Biochemist: Which surface of the target does this minibinder cover?

Structural biologist: A patch of strands and neighbouring loops on a ubiquitin-like domain-containing protein from Percomorphaceae. All the structures and binding effects we discuss are computed, not measured.

Biochemist: The target's sequence is: MAVQLKVNGPRGEEKIIDLCDDEEQMKRITVLHLKKKIEHELRIIHDIRMVFRTQTLEESSLLSSYGIKHMSTIQTLLMLPGGHR

The 92-residue starting binder is: SEEERIVRSFYNRLMKVLRDVDRIAASKDPEGALKKVEENVKEVKRIEKEVRKADISKENKILQLEQVKNYLILLGFLKELKEEQLAELLAQ

Folding the sequences together gives this model.
Amino acid sequence: MAVQLKVNGPRGEEKIIDLCDDEEQMKRITVLHLKKKIEHELRIIHDIRMVFRTQTLEESSLLSSYGIKHMSTIQTLLMLPGGHR
Amino acid sequence: SEEERIVRSFYNRLMKVLRDVDRIAASKDPEGALKKVEENVKEVKRIEKEVRKADISKENKILQLEQVKNYLILLGFLKELKEEQLAELLAQ
Repeated sequence: MAVQLKVNGPRGEEKIIDLCDDEEQMKRITVLHLKKKIEHELRIIHDIRMVFRTQTLEESSLLSSYGIKHMSTIQTLLMLPGGHR
Repeated sequence: SEEERIVRSFYNRLMKVLRDVDRIAASKDPEGALKKVEENVKEVKRIEKEVRKADISKENKILQLEQVKNYLILLGFLKELKEEQLAELLAQ
């Protein structure tokens, strides 16, 4: 079964992303891998902090360690103002 | 520019809220934590009102208001967590 996540982007983007093909693959996915995928899919050029419920997601951790599963919602927060013109 | 200064000011205030969220999440005093959540909700709501009135671009208003929304959601989850912790403490 495919695993998808709902992502709320920093500019109000609401997107469902295809993460992987099954829950077994999902167990091997790191937060860093997800971050890169979100940055690519939403065309985010700023640094972001990813949050699931009350938890900040640490880049080296596995997604499964946070209880993230199919159709979980990931919030993103900008870490620095966009100072670029 | 004056707009950049205004936007940076809102961002810095939100960053303080985020640091407080981290401290609140780690707190072992759920009653005190709930007071700090309430204080931060009030601050984020003040930021929202100020963003709506600010002389800044529509793009920057959308950006800041979306940040406000995400912070309120986060604070809502934090409130629920600490309420559960407080209830368990009082049930002992």

Call the best design so far the template. If the binder carried A25->I + L78->V, would binding get stronger?

Structural biologist: Yes, much stronger by prediction, and both mutations enter the template. On helix 1, A25 has no steady contact, whereas I25 rests against target T54. Binder position 78, on helix 3, touches T54 before and after, and binder I73 gains contact with target Q75. Fuller packing around T54 may help, but neither mutation can be credited alone.

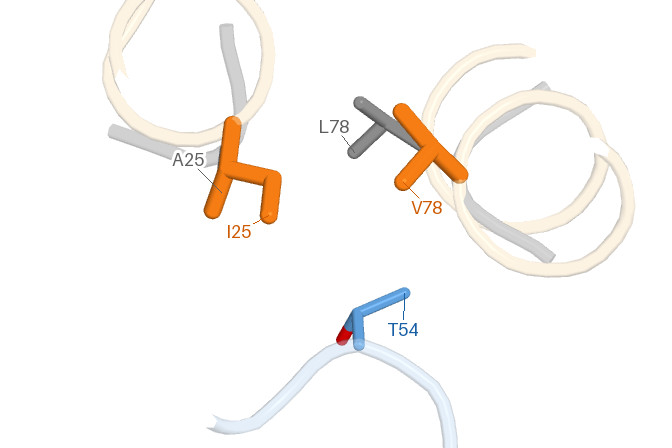
A25->I + L78->V beside target T54, with old side chains gray, new ones orange and target residues blue. Here and below, any dashes link polar atoms that lie close in one sampled model; the description keeps to bonds found in a majority of the models.

Biochemist: Is M15->W worth making?

Structural biologist: Probably not; binding is predicted to fall sharply. This helix 1 residue trades contact with target M79 for target H84. The rigid indole may not fit where flexible methionine does.

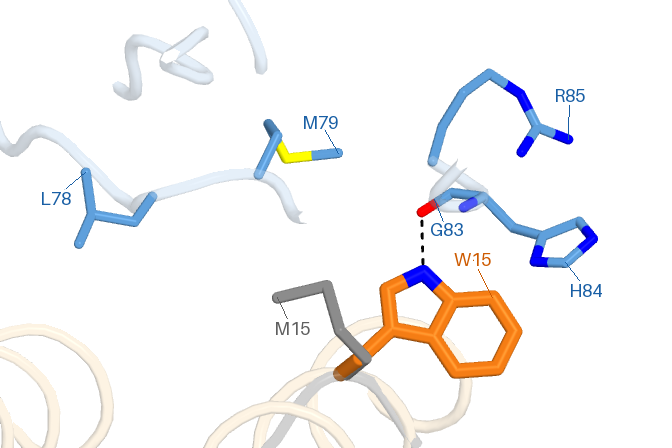
M15->W with target M79 and H84.

Biochemist: Does binding rise after N70->R?

Structural biologist: Yes, predicted binding rises, so it is kept. On helix 3, asparagine hydrogen-bonds to the backbone of target T76. Arginine instead lies against target N8, Q75 and L77, bonding to Q75 and the G9 backbone. Its longer reach probably helps.

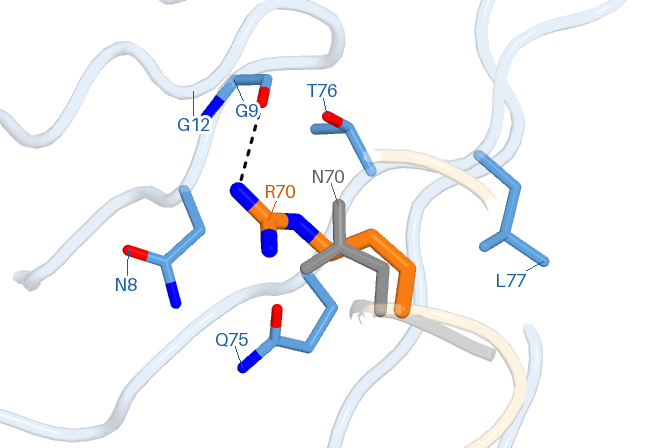
N70->R with target N8, G9, Q75, T76 and L77.

Biochemist: Would F77->N strengthen binding?

Structural biologist: No, it is expected to weaken it. The helix 3 ring lies against target R53. Asparagine still touches R53 and bonds to its backbone, but binder E80 loses its salt bridge to R53. Farther off, binder Y11 loses its bond to target L80, and binder L18 its contact with target R49.

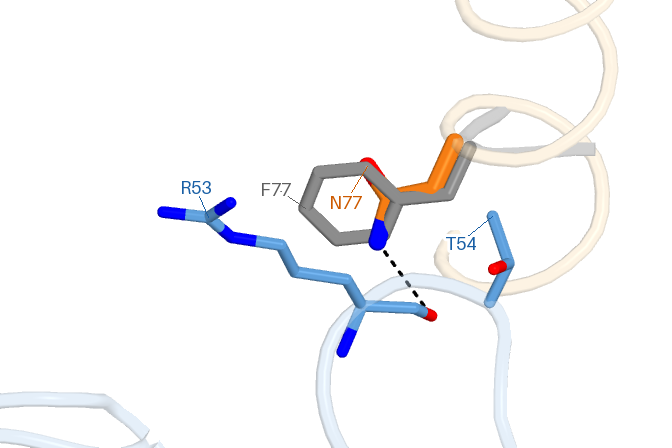
F77->N with target R53 and T54.

Biochemist: I'm thinking about E66->G. Worth it?

Structural biologist: Probably, yes. A gain is predicted, and the template takes it. The helix 3 glutamate presses against target R11 and G12, while glycine only grazes that loop. Removing the side chain may ease crowding, though the contacts don't establish why it helps.

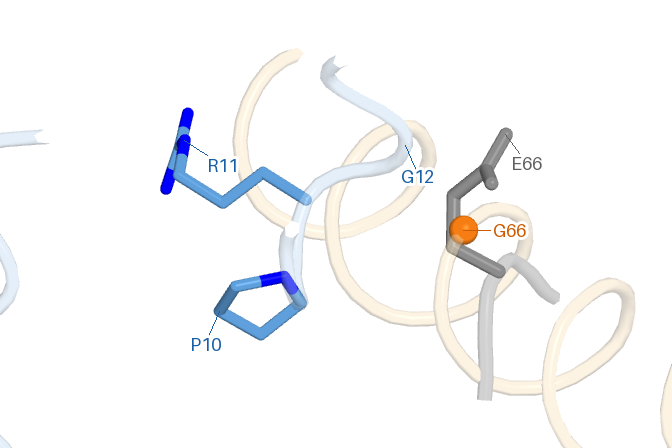
E66->G with target P10, R11 and G12.

Biochemist: Tell me whether binding rises after Y11->Q + L74->P.

Structural biologist: No, predicted binding falls steeply. In the template, Y11 on helix 1 touches target L80 and G83 and bonds to the L80 backbone, while L74 on helix 3 only skims the target. The variant cannot be placed reliably, so its contacts are unknown. Proline may disrupt helix 3, but this step doesn't separate the two mutations.

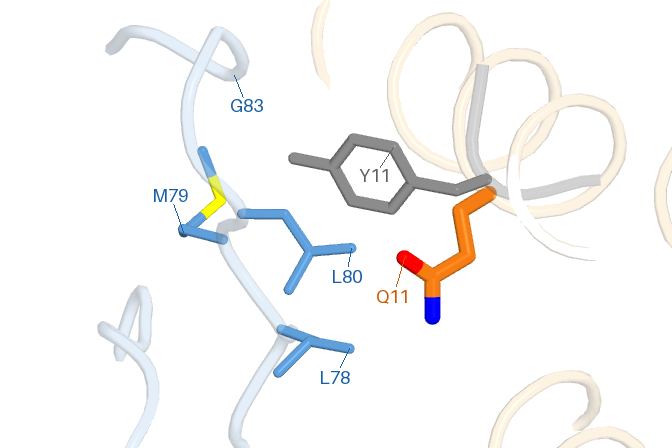
Y11->Q, laid onto the template's pose, with target M79, L80 and G83.

Biochemist: With L63->M, would binding get stronger?

Structural biologist: No, it is predicted to stay about the same, so leucine remains. Both hydrophobic side chains reach from helix 3 to target R11 and L78.

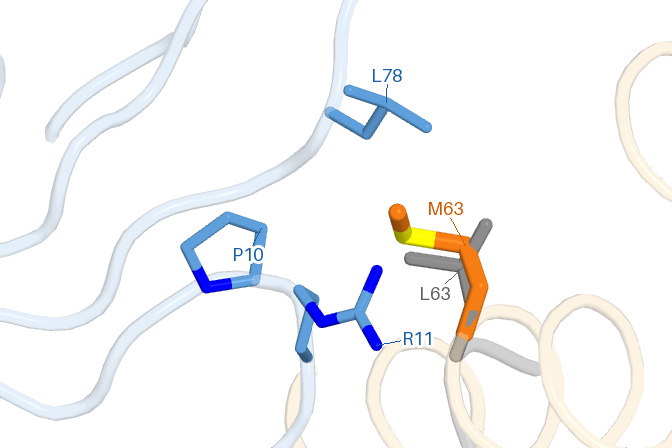
L63->M with target R11 and L78.

Biochemist: Is Y11->H worthwhile?

Structural biologist: Not for binding; little change is expected, and tyrosine stays. Histidine keeps the packing and backbone bond with target L80, and touches target M79 in place of G83. Either polar ring seems to serve.

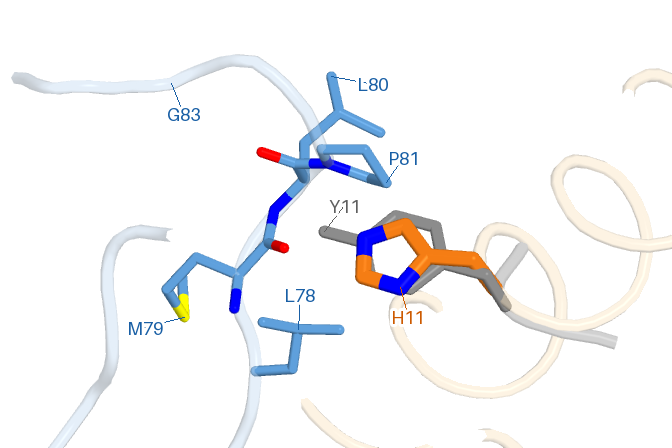
Y11->H with target M79, L80 and G83.

Biochemist: Does L18->N raise binding?

Structural biologist: No, computed binding drops a long way. On helix 1, leucine sits against target R49 and L77, while asparagine only hydrogen-bonds to R49. Binder D22 loses its salt bridge to R49, binder M15 leaves target M79, and binder I62 replaces L63 against target R11. A polar bond apparently cannot replace this hydrophobic packing.

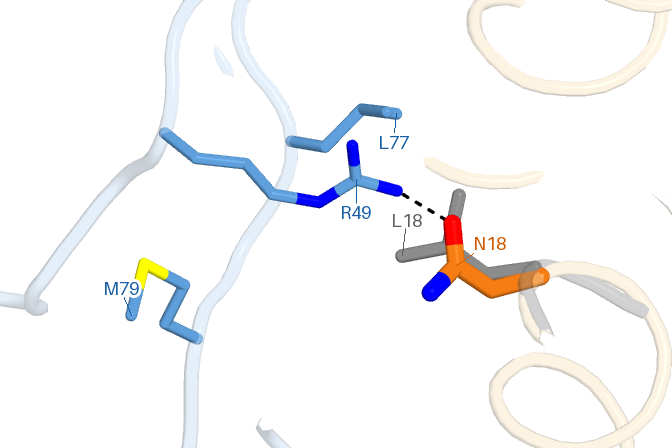
L18->N with target R49, L77 and M79.

Biochemist: If the binder carried I25->L + Q67->F, would it bind more tightly?

Structural biologist: No, far more weakly by prediction. I25 touches target T54, and Q67 on helix 3 bonds to the backbones of target P10, T76 and L78. No trustworthy bound arrangement emerges for the variant. Phenylalanine's side chain cannot form those bonds, a plausible cause, though I25->L may contribute.

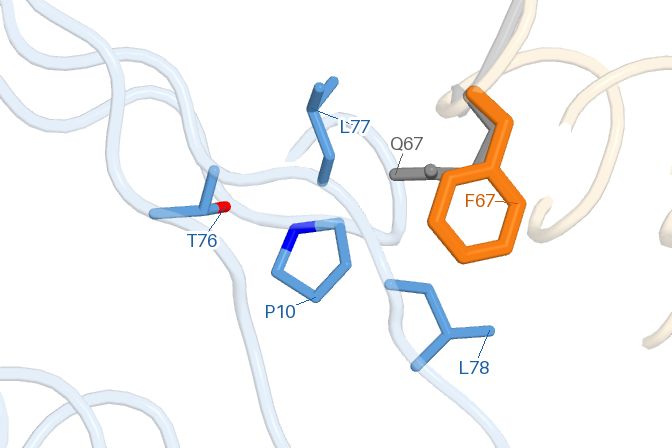
Q67->F, laid onto the template's pose, with target P10, T76, L77 and L78.

Biochemist: What about D22->N? Worth it?

Structural biologist: Probably not; binding is predicted to fall. The helix 1 aspartate forms a salt bridge with target R49. Asparagine, similar in size but neutral, holds no lasting contact, which suggests the charge matters.

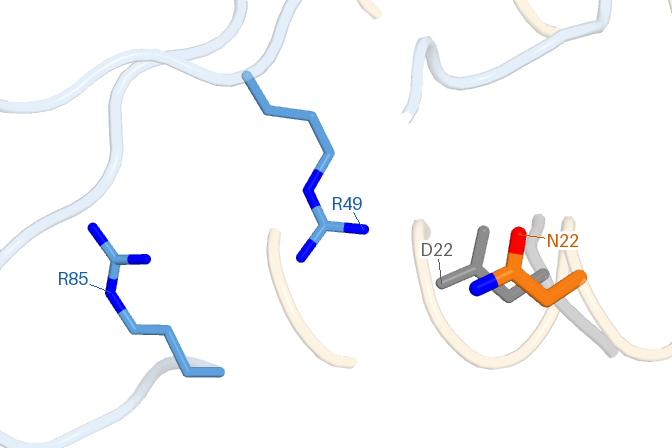
D22->N with target R49.

Biochemist: Does binding go up after F77->I?

Structural biologist: No, the predicted fall is large. Isoleucine still touches target R53, but binder E80 again loses its salt bridge. Binder Q67 and I73 lose packing on target L77 and Q75 respectively, although binder R70 gains backbone bonds to target N8 and G12. Both replacements suggest that the flat ring holds R53 where E80 can reach it.

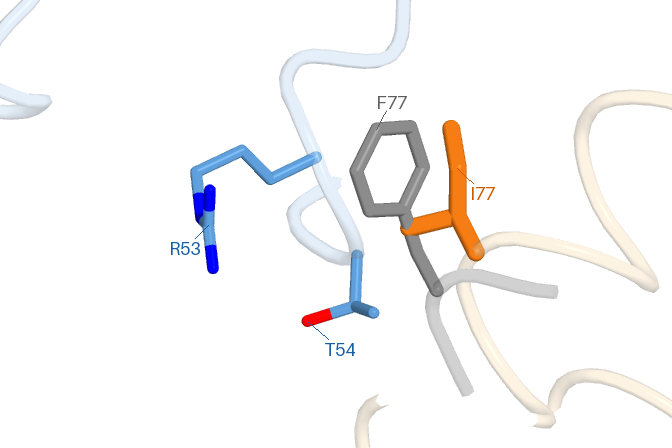
F77->I with target R53 and T54.

Biochemist: Would Q67->V + L74->Y make binding stronger?

Structural biologist: No, it is expected to weaken greatly. Valine touches target R11 and L78 but makes none of glutamine's backbone bonds. Tyrosine settles against target V51 and L77, which leucine only brushes. Among other shifts, binder Y11 loses its bond to target L80, and binder L18 moves from target L77 to M79. The lost bonds may outweigh the new packing, but either mutation could be responsible.

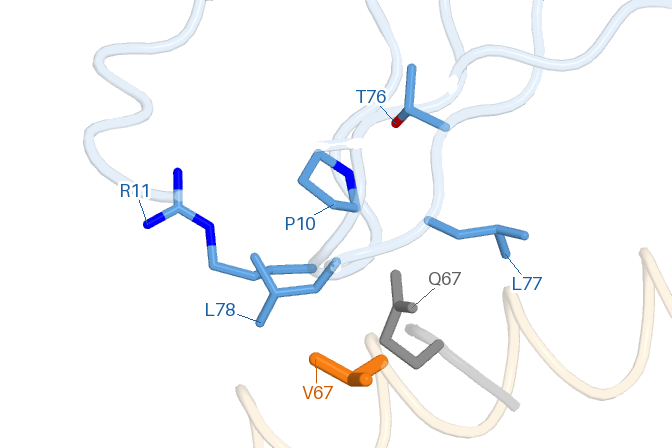
Q67->V with target P10, R11, T76 and L78.

Biochemist: Is L63->E worth a place?

Structural biologist: Not for binding; no real change is expected, so the template stands. Glutamate keeps contact with target R11, without a salt bridge, and gives up target L78. This position appears tolerant.

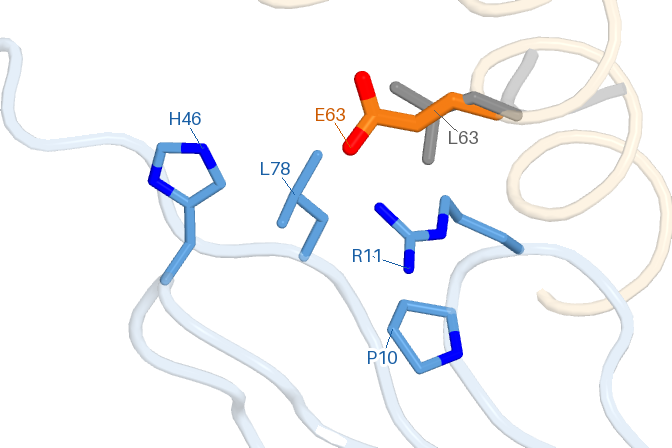
L63->E with target R11 and L78.

Biochemist: Tell me whether R70->Q raises binding.

Structural biologist: Yes, predicted binding rises, and glutamine is carried forward. In this template, arginine touches target N8, Q75 and L77 without its earlier hydrogen bonds. Glutamine fits against target N8, T76 and L77, bonds to the G9 and T76 backbones, and bonds to Q75 through its own backbone. Binder K69 gains a bond to the target G12 backbone, binder L63 shifts from target R11 to P10, and binder I62 meets R11. A mid-length amide seems to suit this backbone best.

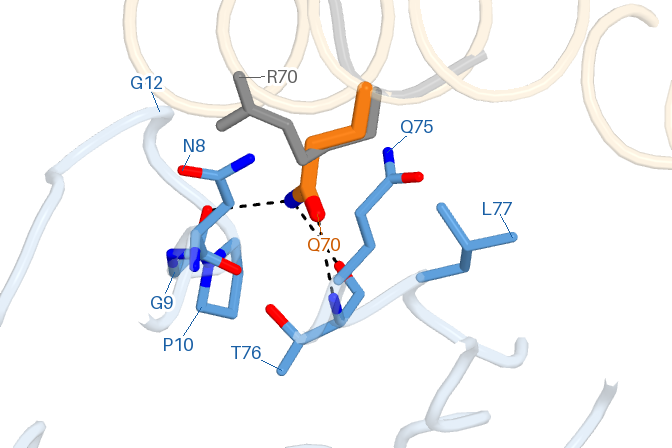
R70->Q with target N8, G9, Q75, T76 and L77.

Biochemist: If the binder carried Q67->N, would binding strengthen?

Structural biologist: No, a large loss is predicted. Asparagine keeps the bond to target L78, and a backbone-to-backbone bond reaches target P10, but the T76 bond and L77 packing disappear. Binder Q70 also loses its bond to target T76. One methylene shorter, the amide probably cannot span the site.

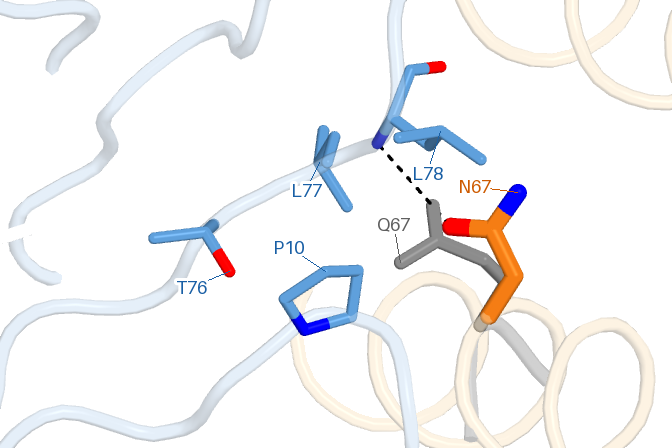
Q67->N with target P10, T76, L77 and L78.

Biochemist: Which design comes out best overall?

Structural biologist: The one carrying A25->I + E66->G + N70->Q + L78->V. It is predicted to bind far better than the start, with a confidently modelled interface.

Its sequence is: SEEERIVRSFYNRLMKVLRDVDRIIASKDPEGALKKVEENVKEVKRIEKEVRKADISKENKILQLGQVKQYLILLGFVKELKEEQLAELLAQ

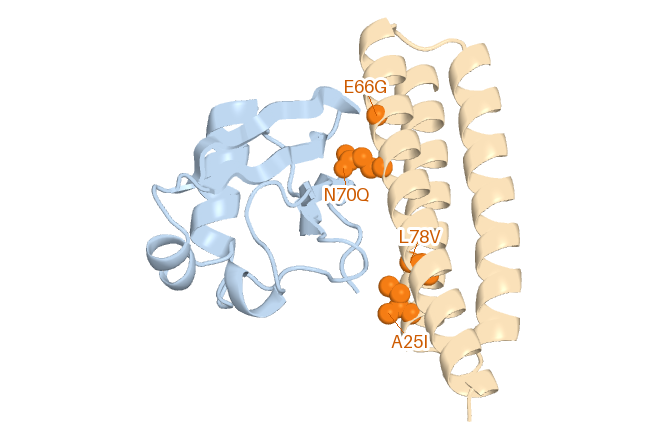
The whole final complex, target pale blue and binder pale orange, with side chains that differ from the start as orange spheres.

Biochemist: So what does this target want from a binder?

Structural biologist: On helix 3, the predictions favor glutamines at 67 and 70, bonding to the target's backbone around G9, P10, T76 and L78. They favor phenylalanine at 77 against target R53, and glycine over glutamate at 66.

On helix 1, they favor a polar ring at 11 by target L80, methionine at 15 on target M79, and hydrophobic leucine at 18 with acidic aspartate at 22 around target R49. Binder I25 and V78 are favored as a pair against target T54, while position 63 accepts some variety.

They argue against shortening the binder's Q67, removing the ring at 77, putting tryptophan at 15, making 18 polar or neutralizing 22. Proline at 74 is also suspect, though it appears only alongside another mutation.